User: The target is a DUF4440 domain-containing protein from Caenorhabditis elegans.

Target sequence: MLVLRLFNTQKARLSQLPKASNEIVKDFISKLANAAGSRDKLSDCFTHDFQFFGCGYTVNKAPFVEKHLATPNPEPLIPKCSSFNGNDSKISFTASHQDGPRENIVDLVISREEKDSPWRLQSGKITNCP

Starting binder: SNYPFTKVSGVLLMTLPNGFETSYFFKDKEEFLEKAPETEKKLLESIKKVVSDKKKAKKYMKELKEQMKKIVEKVKKEVAEEKQ

Folding the sequences together gives this model.
């Protein structure tokens, strides 16, 4: 049976239930924001093979991390939707990110190596390029 | 712009028996109501994409429409009561 539920993001959930993708995404965005200013913490938020696909360019992990470190007050990622991608170790989510006057819509993938491993950003792609 | 994480106040979660799960985020009840038709359309397309058995897909699409209607009616009632 299909189950559809609407709830507040600050609502306490039962601890025995597996986390839904929205809870994992919220926690990951918080982790990423809390890593600001620390190269080691920030680098640990990404897989070693992370790639970001911008408008006409591709950036690997190291230069992406350096750019993020150089941004003292980064605009937040605002999640729009999320889902598990085939299994419980990969999540696809869409977020918006304000870049000056431009709102980028970004498709992101986070993954973990196994059930108890930390979630890390595997890829990002701007989808609303001109 | 100084938040360590996003401000999101509502989530619509769909789960299917085959393990597929997807969520949509809304900042408030008004945004949910505004985007509900678009969100329902996206959820219907997701069912078509991830459920290969056409009979099961039609059953789930019917269940989605029924449950979305009830949720939208409940939220409309809540918003109306908050404006009193």
């Amino acid at each position: 049976m299909l189950v559809l539920r609407l709830f507040n993001t600050q609502k306490a959930r039962l601890s025995q239930l597996p986390k839904a993708s929205n809870e994992i995404v919220k926690d990951f965005i918080s982790k990423l924001a809390n890593a600001a200013g620390s190269r080691d913490k920030l680098s640990d938020c990404f897989t070693h093979d992370f790639q970001f696909f911008g408008c006409g360019y591709t950036v690997n992990k190291a230069p992406f991390v350096e750019k993020h470190l150089a941004t003292p007050n980064p605009e937040p990622l605002i999640p729009k939707c999320s889902s598990f991608n085939g299994n419980d170790s990969k999540i696809s989510f869409t977020a918006s990110h304000q870049d000056g006057p431009r709102e980028n819509i970004v498709d992101l993938v986070i993954s973990r190596e196994e059930k108890d491993s930390p979630w890390r950003l595997q890829s990002g792609k701007i989808t609303n390029c001109p | 712009s100084n938040y360590p994480f996003t401000k999101v106040s509502g989530v619509l979660l769909m789960t299917l028996p085959n393990g597929f799960e997807t969520s949509y985020f809304f900042k408030d009840k008004e945004e949910f109501l505004e985007k509900a038709p678009e969100t329902e359309k996206k959820l219907l397309e997701s069912i078509k994409k991830v459920v290969s058995d056409k009979k099961k897909a039609k059953k789930y699409m019917k269940e989605l429409k029924e449950q979305m209607k009830k949720i939208v009616e409940k939220v409309k009632k809540e918003v109306a009561e908050e404006k009193q």

Advisor: All structures and binding changes here are computational predictions rather than experimental observations.

User: The binder's S1 only grazes target P76. What does S1->N do?

Advisor: It is predicted to be neutral. N1 makes a backbone-mediated hydrogen bond with target N34, apparently of little value at the chain's tip. The starting binder remains the baseline.

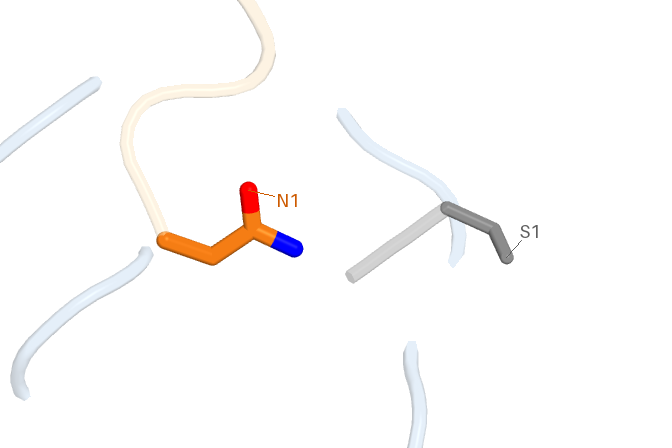
S1->N, with the old binder overlaid on the new pose and no target residue near enough to draw; close-ups show old side chains gray, new ones orange and target residues blue. Dashes in these pictures mark polar contacts in a single prediction; a bond that most other predictions lack is treated as absent in the text.

User: Binder L13 pairs its backbone with target R5 and packs against F7 and A20. How about L13->V?

Advisor: The mutant scores level with the baseline, which stands. Valine keeps the R5 pairing and F7 contact, suggesting that reaching A20 is dispensable.

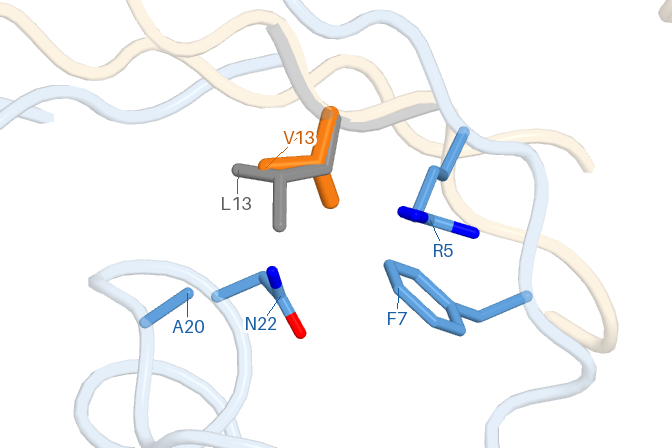
L13->V beside target R5, F7, A20 and N22.

User: Next are L12->V, T22->Y and F32->W together. L12 rests on target L4 and L6, T22 hydrogen-bonds to the S82 backbone, and F32 contacts L6.

Advisor: This mutant comes out behind in the prediction and is dropped. V12 hardly reaches the target's leucines, Y22 trades its hydrogen bond for contact with S83, and W32 still meets L6. Binder M14 also loses target L4. Thinner hydrophobic packing may be responsible, but the mutations cannot be separated.

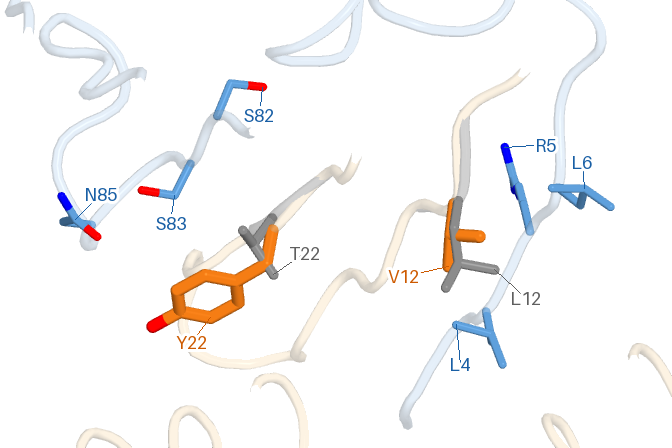
L12->V and T22->Y with target L4, R5, L6, S82, S83 and N85.

User: What about P17->V, where the loop proline sits against target M1?

Advisor: It is predicted to be deleterious, so proline stays. Valine just brushes target M1 and L2, and the pose shifts: backbone bonds to target T9 and F7 pass from binder S9 and V11 to G10 and L12. Proline's rigid ring may help hold the neighboring strand in register.

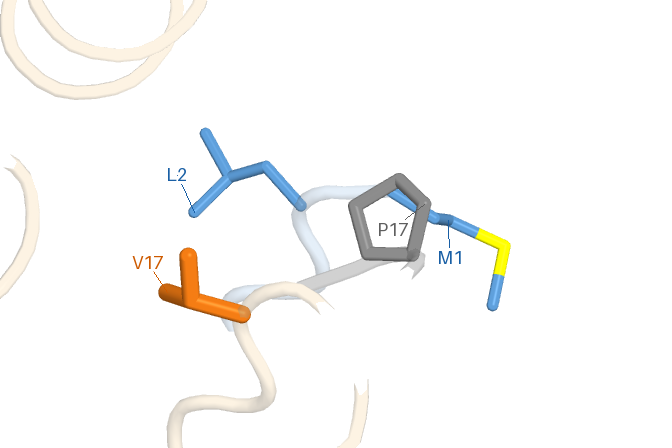
P17->V near target M1 and L2, with the old binder overlaid on the new pose.

User: Consider V8->I, E21->D and F25->K. V8 contacts target T9 and P79, and E21 hydrogen-bonds to S21 and touches F84. F25 pairs with the K80 backbone and packs against N22 and P79 through C81.

Advisor: The mutant scores far below the baseline and is discarded. It has no reliable predicted placement, so new contacts are unknown. Shortening E21 or replacing an aromatic ring with a positive charge beside target K80 could each contribute.

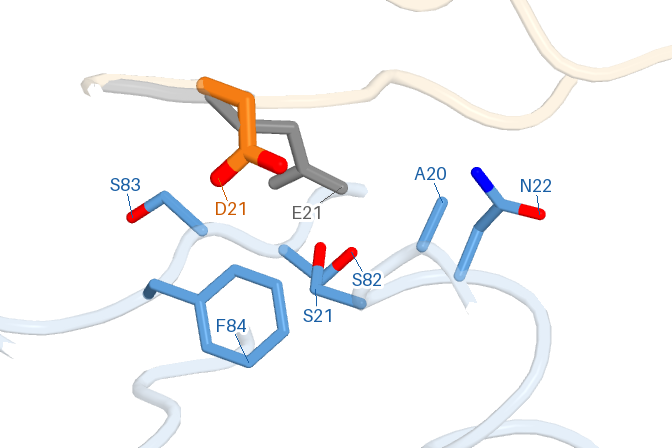
E21->D overlaid on the earlier pose, near target A20, S21, N22, S82, S83 and F84.

User: T15 pairs its backbone with target V3. Does T15->E matter?

Advisor: The prediction is a tie, and T15 stays. Glutamate keeps the same pairing, so this position seems to work mainly through its backbone.

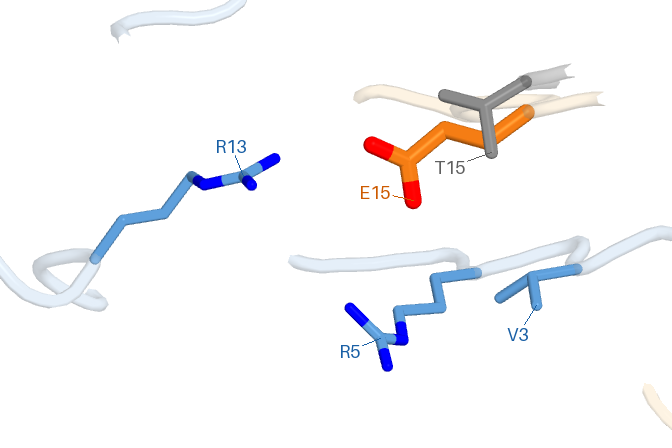
T15->E with target V3, R5 and R13.

User: And I71->R? This helix residue leans on target L4 and L6.

Advisor: That is predicted to be neutral, leaving the baseline unchanged. Arginine still packs against L6 and hydrogen-bonds to the L4 backbone, perhaps offsetting the lost packing on L4.

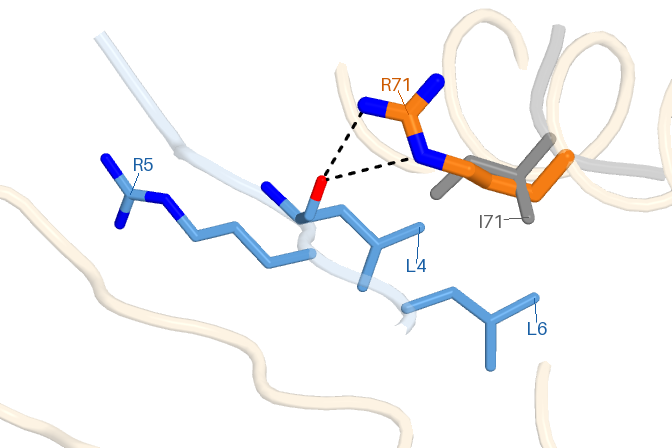
I71->R beside target L4, R5 and L6.

User: Back at L13, with its contacts to target R5, F7 and A20, what does L13->M give?

Advisor: It comes out ahead in the prediction and becomes the baseline. Methionine keeps R5 and F7 and loses A20, just as valine does, so the local contacts don't explain the gain. Its flexible chain might fit F7 better. Elsewhere, binder Y3 now touches target S30.

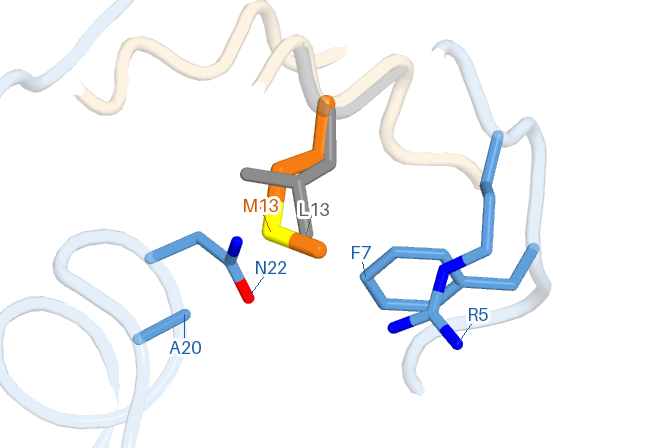
L13->M with target R5, F7, A20 and N22.

User: S46, in the binder's first helix, has no consistent contact with the target. What about S46->T?

Advisor: The mutant scores about even with the baseline and is not kept. Threonine likewise makes no lasting contact. Binder Y3 loses target S30, with little apparent cost.

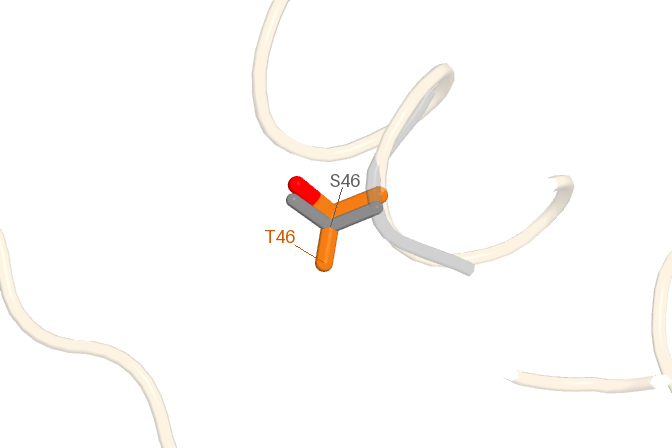
S46->T, with no target residue near enough to draw.

User: G10 begins the binder's first strand and only skims target F7 and T9. How does G10->M fare?

Advisor: It is predicted to be strongly beneficial and joins M13 in the baseline. Methionine packs against target L6, F7 and N8. It probably covers surface that glycine, lacking a side chain, leaves bare, and it may also steady the strand, since glycine favors that shape poorly.

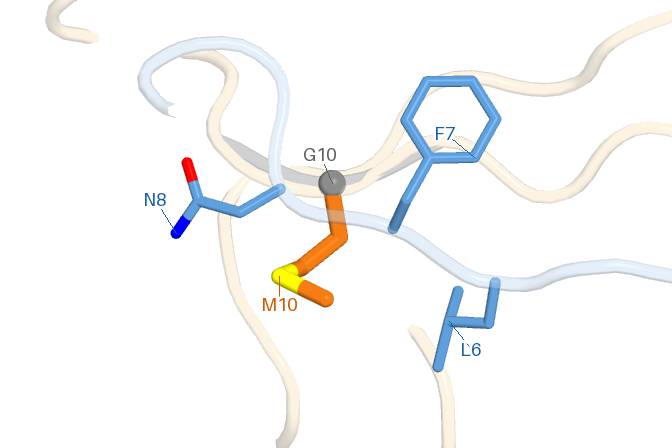
G10->M against target L6, F7 and N8.

User: Now take S9->D, L16->Y and E21->G. S9 pairs with the target's T9 backbone, L16 contacts L2, and E21 hydrogen-bonds to S21.

Advisor: The mutant falls far behind in the prediction and is set aside. D9 keeps its pairing and adds a hydrogen bond to target Q10, while Y16 still contacts L2. G21 loses the S21 bonds, and binder T22 loses its bond to target S82. That makes glycine the likeliest cause, though it is not tested alone.

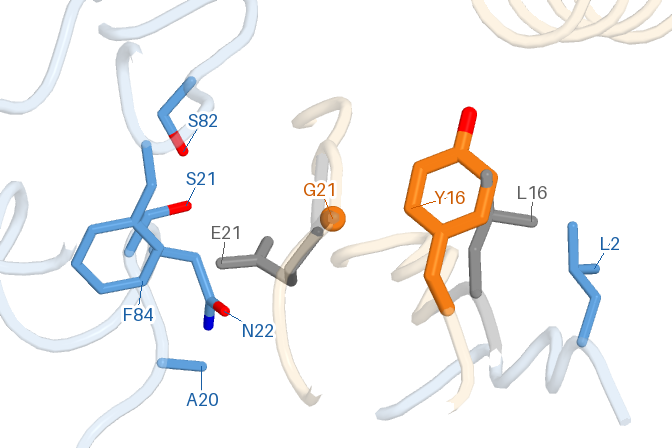
E21->G and L16->Y with target L2, A20, S21, N22, S82 and F84.

User: What of V8->N, T22->Q and E73->A? V8 contacts target T9 and P79, T22 bonds to the S82 backbone, and E73 has no regular partner.

Advisor: This mutant scores above the baseline, and all three mutations carry forward. Binder N8 scarcely touches the target, Q22 packs against target S83, and A73 remains out of contact. Binder N2 gains target A33 and P76, and binder P4 gains I78 as binder K7 loses it. A better-seated N-terminal loop could explain the result, but no single mutation can be credited.

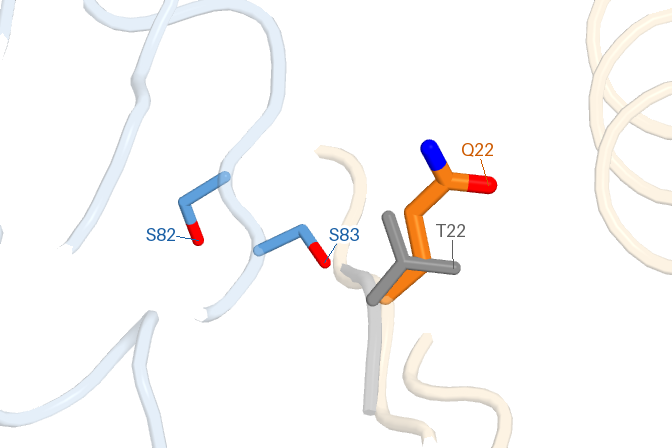
T22->Q beside target S82 and S83.

User: E21 hydrogen-bonds to target S21 at both side chain and backbone, and also bonds with S83. What happens with E21->W?

Advisor: It is predicted to be severely deleterious, so E21 stays. Tryptophan packs against target P18, S83 and F84 but forfeits those hydrogen bonds, and binder N2 and Y3 lose their contacts. Added bulk seemingly cannot replace a well-placed carboxylate.

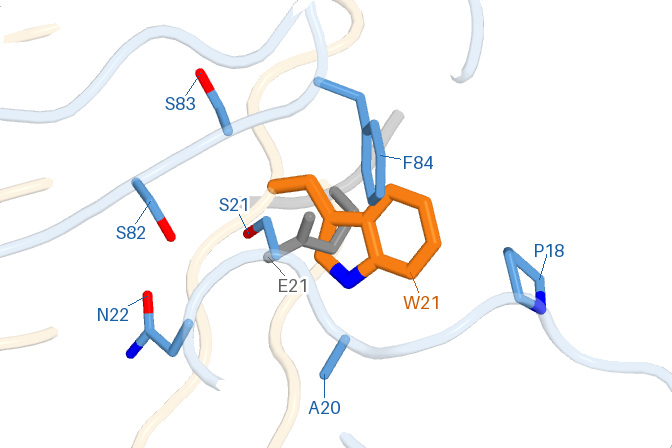
E21->W among target P18, A20, S21, N22, S82, S83 and F84.

User: How about P4->S, T15->A and E21->K? P4 nestles against target I29, P76, I78 and P79, T15 pairs with V3, and E21 bonds with S21 and S83.

Advisor: The mutant scores far below the baseline and is rejected, with no trustworthy pose to inspect. Lysine cannot accept hydrogen bonds through its side chain as glutamate does, which fits the other losses involving position 21. Removing the proline's packing may also hurt.

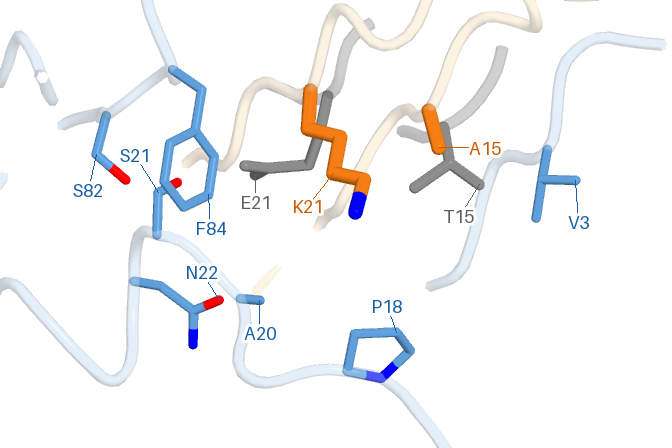
E21->K and T15->A with target V3, P18, A20, S21, N22, S82 and F84.

User: Then come Y3->L, L64->M and Q67->A. Y3 touches target S30, L64 packs against L2 and L4, and Q67 contacts L4 and hydrogen-bonds to both leucines' backbones.

Advisor: Together they are predicted to be neutral, and the baseline holds. L3 merely brushes target I78, M64 keeps both leucine contacts, and A67 touches L4 without the hydrogen bonds. Those bonds appear expendable, unless another mutation compensates.

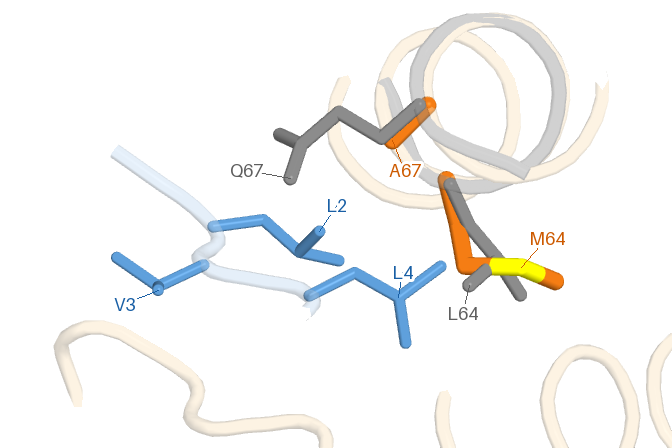
L64->M and Q67->A with target L2, V3 and L4.

User: Binder N2 rests on target A33 and P76. What does N2->P do?

Advisor: It comes out level in the prediction, and N2 stays. Proline only lightly touches target A33, P74 and P76, suggesting that close packing here matters little.

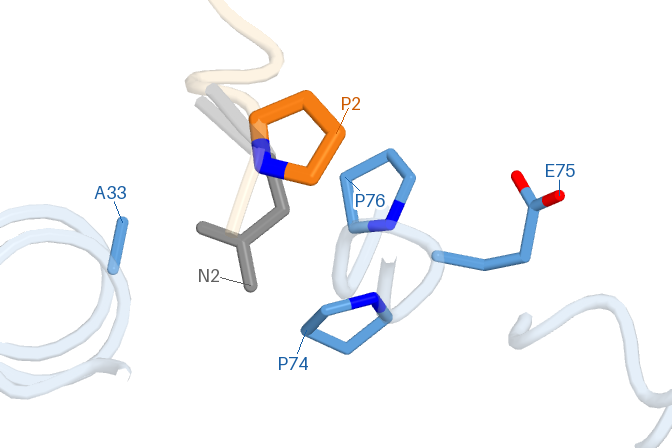
N2->P near target A33, P74, E75 and P76.

User: Which design is best overall, and what does this target want?

Advisor: The best carries V8->N, G10->M, L13->M, T22->Q and E73->A. It scores far above the starting binder, with a confidently predicted interface.

Final binder: SNYPFTKNSMVLMMTLPNGFEQSYFFKDKEEFLEKAPETEKKLLESIKKVVSDKKKAKKYMKELKEQMKKIVAKVKKEVAEEKQ

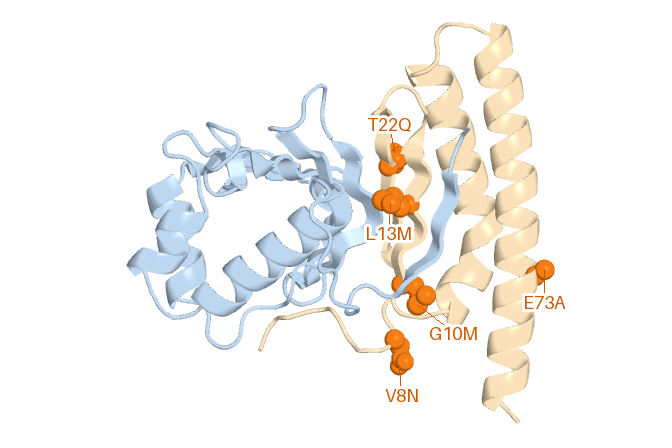
The final complex, with the target pale blue, the binder pale orange and side chains differing from the start as orange spheres.

The predictions favor a binder that pairs one strand with target V3, R5, F7 and T9, and another with K80 and S82. On the first strand, they favor methionine at binder position 10, covering target L6 through N8, and at 13, against F7. On the second, they favor glutamate at 21 to hydrogen-bond with target S21: every mutant replacing it falls far behind, though only tryptophan is tested alone.

The modelled interface also uses hydrophobic binder residues L12, L16, F32, L64 and M68 around target L2, L4 and L6, and P4, F5 and F25 around target P79, though none is tested individually. Binder positions 1, 2, 15, 46 and 71 tolerate the substitutions tried.

The predictions argue against glycine at 10, replacing E21 and exchanging P17 for valine. More tentatively, they discourage shrinking L12 or putting a charge in place of F25.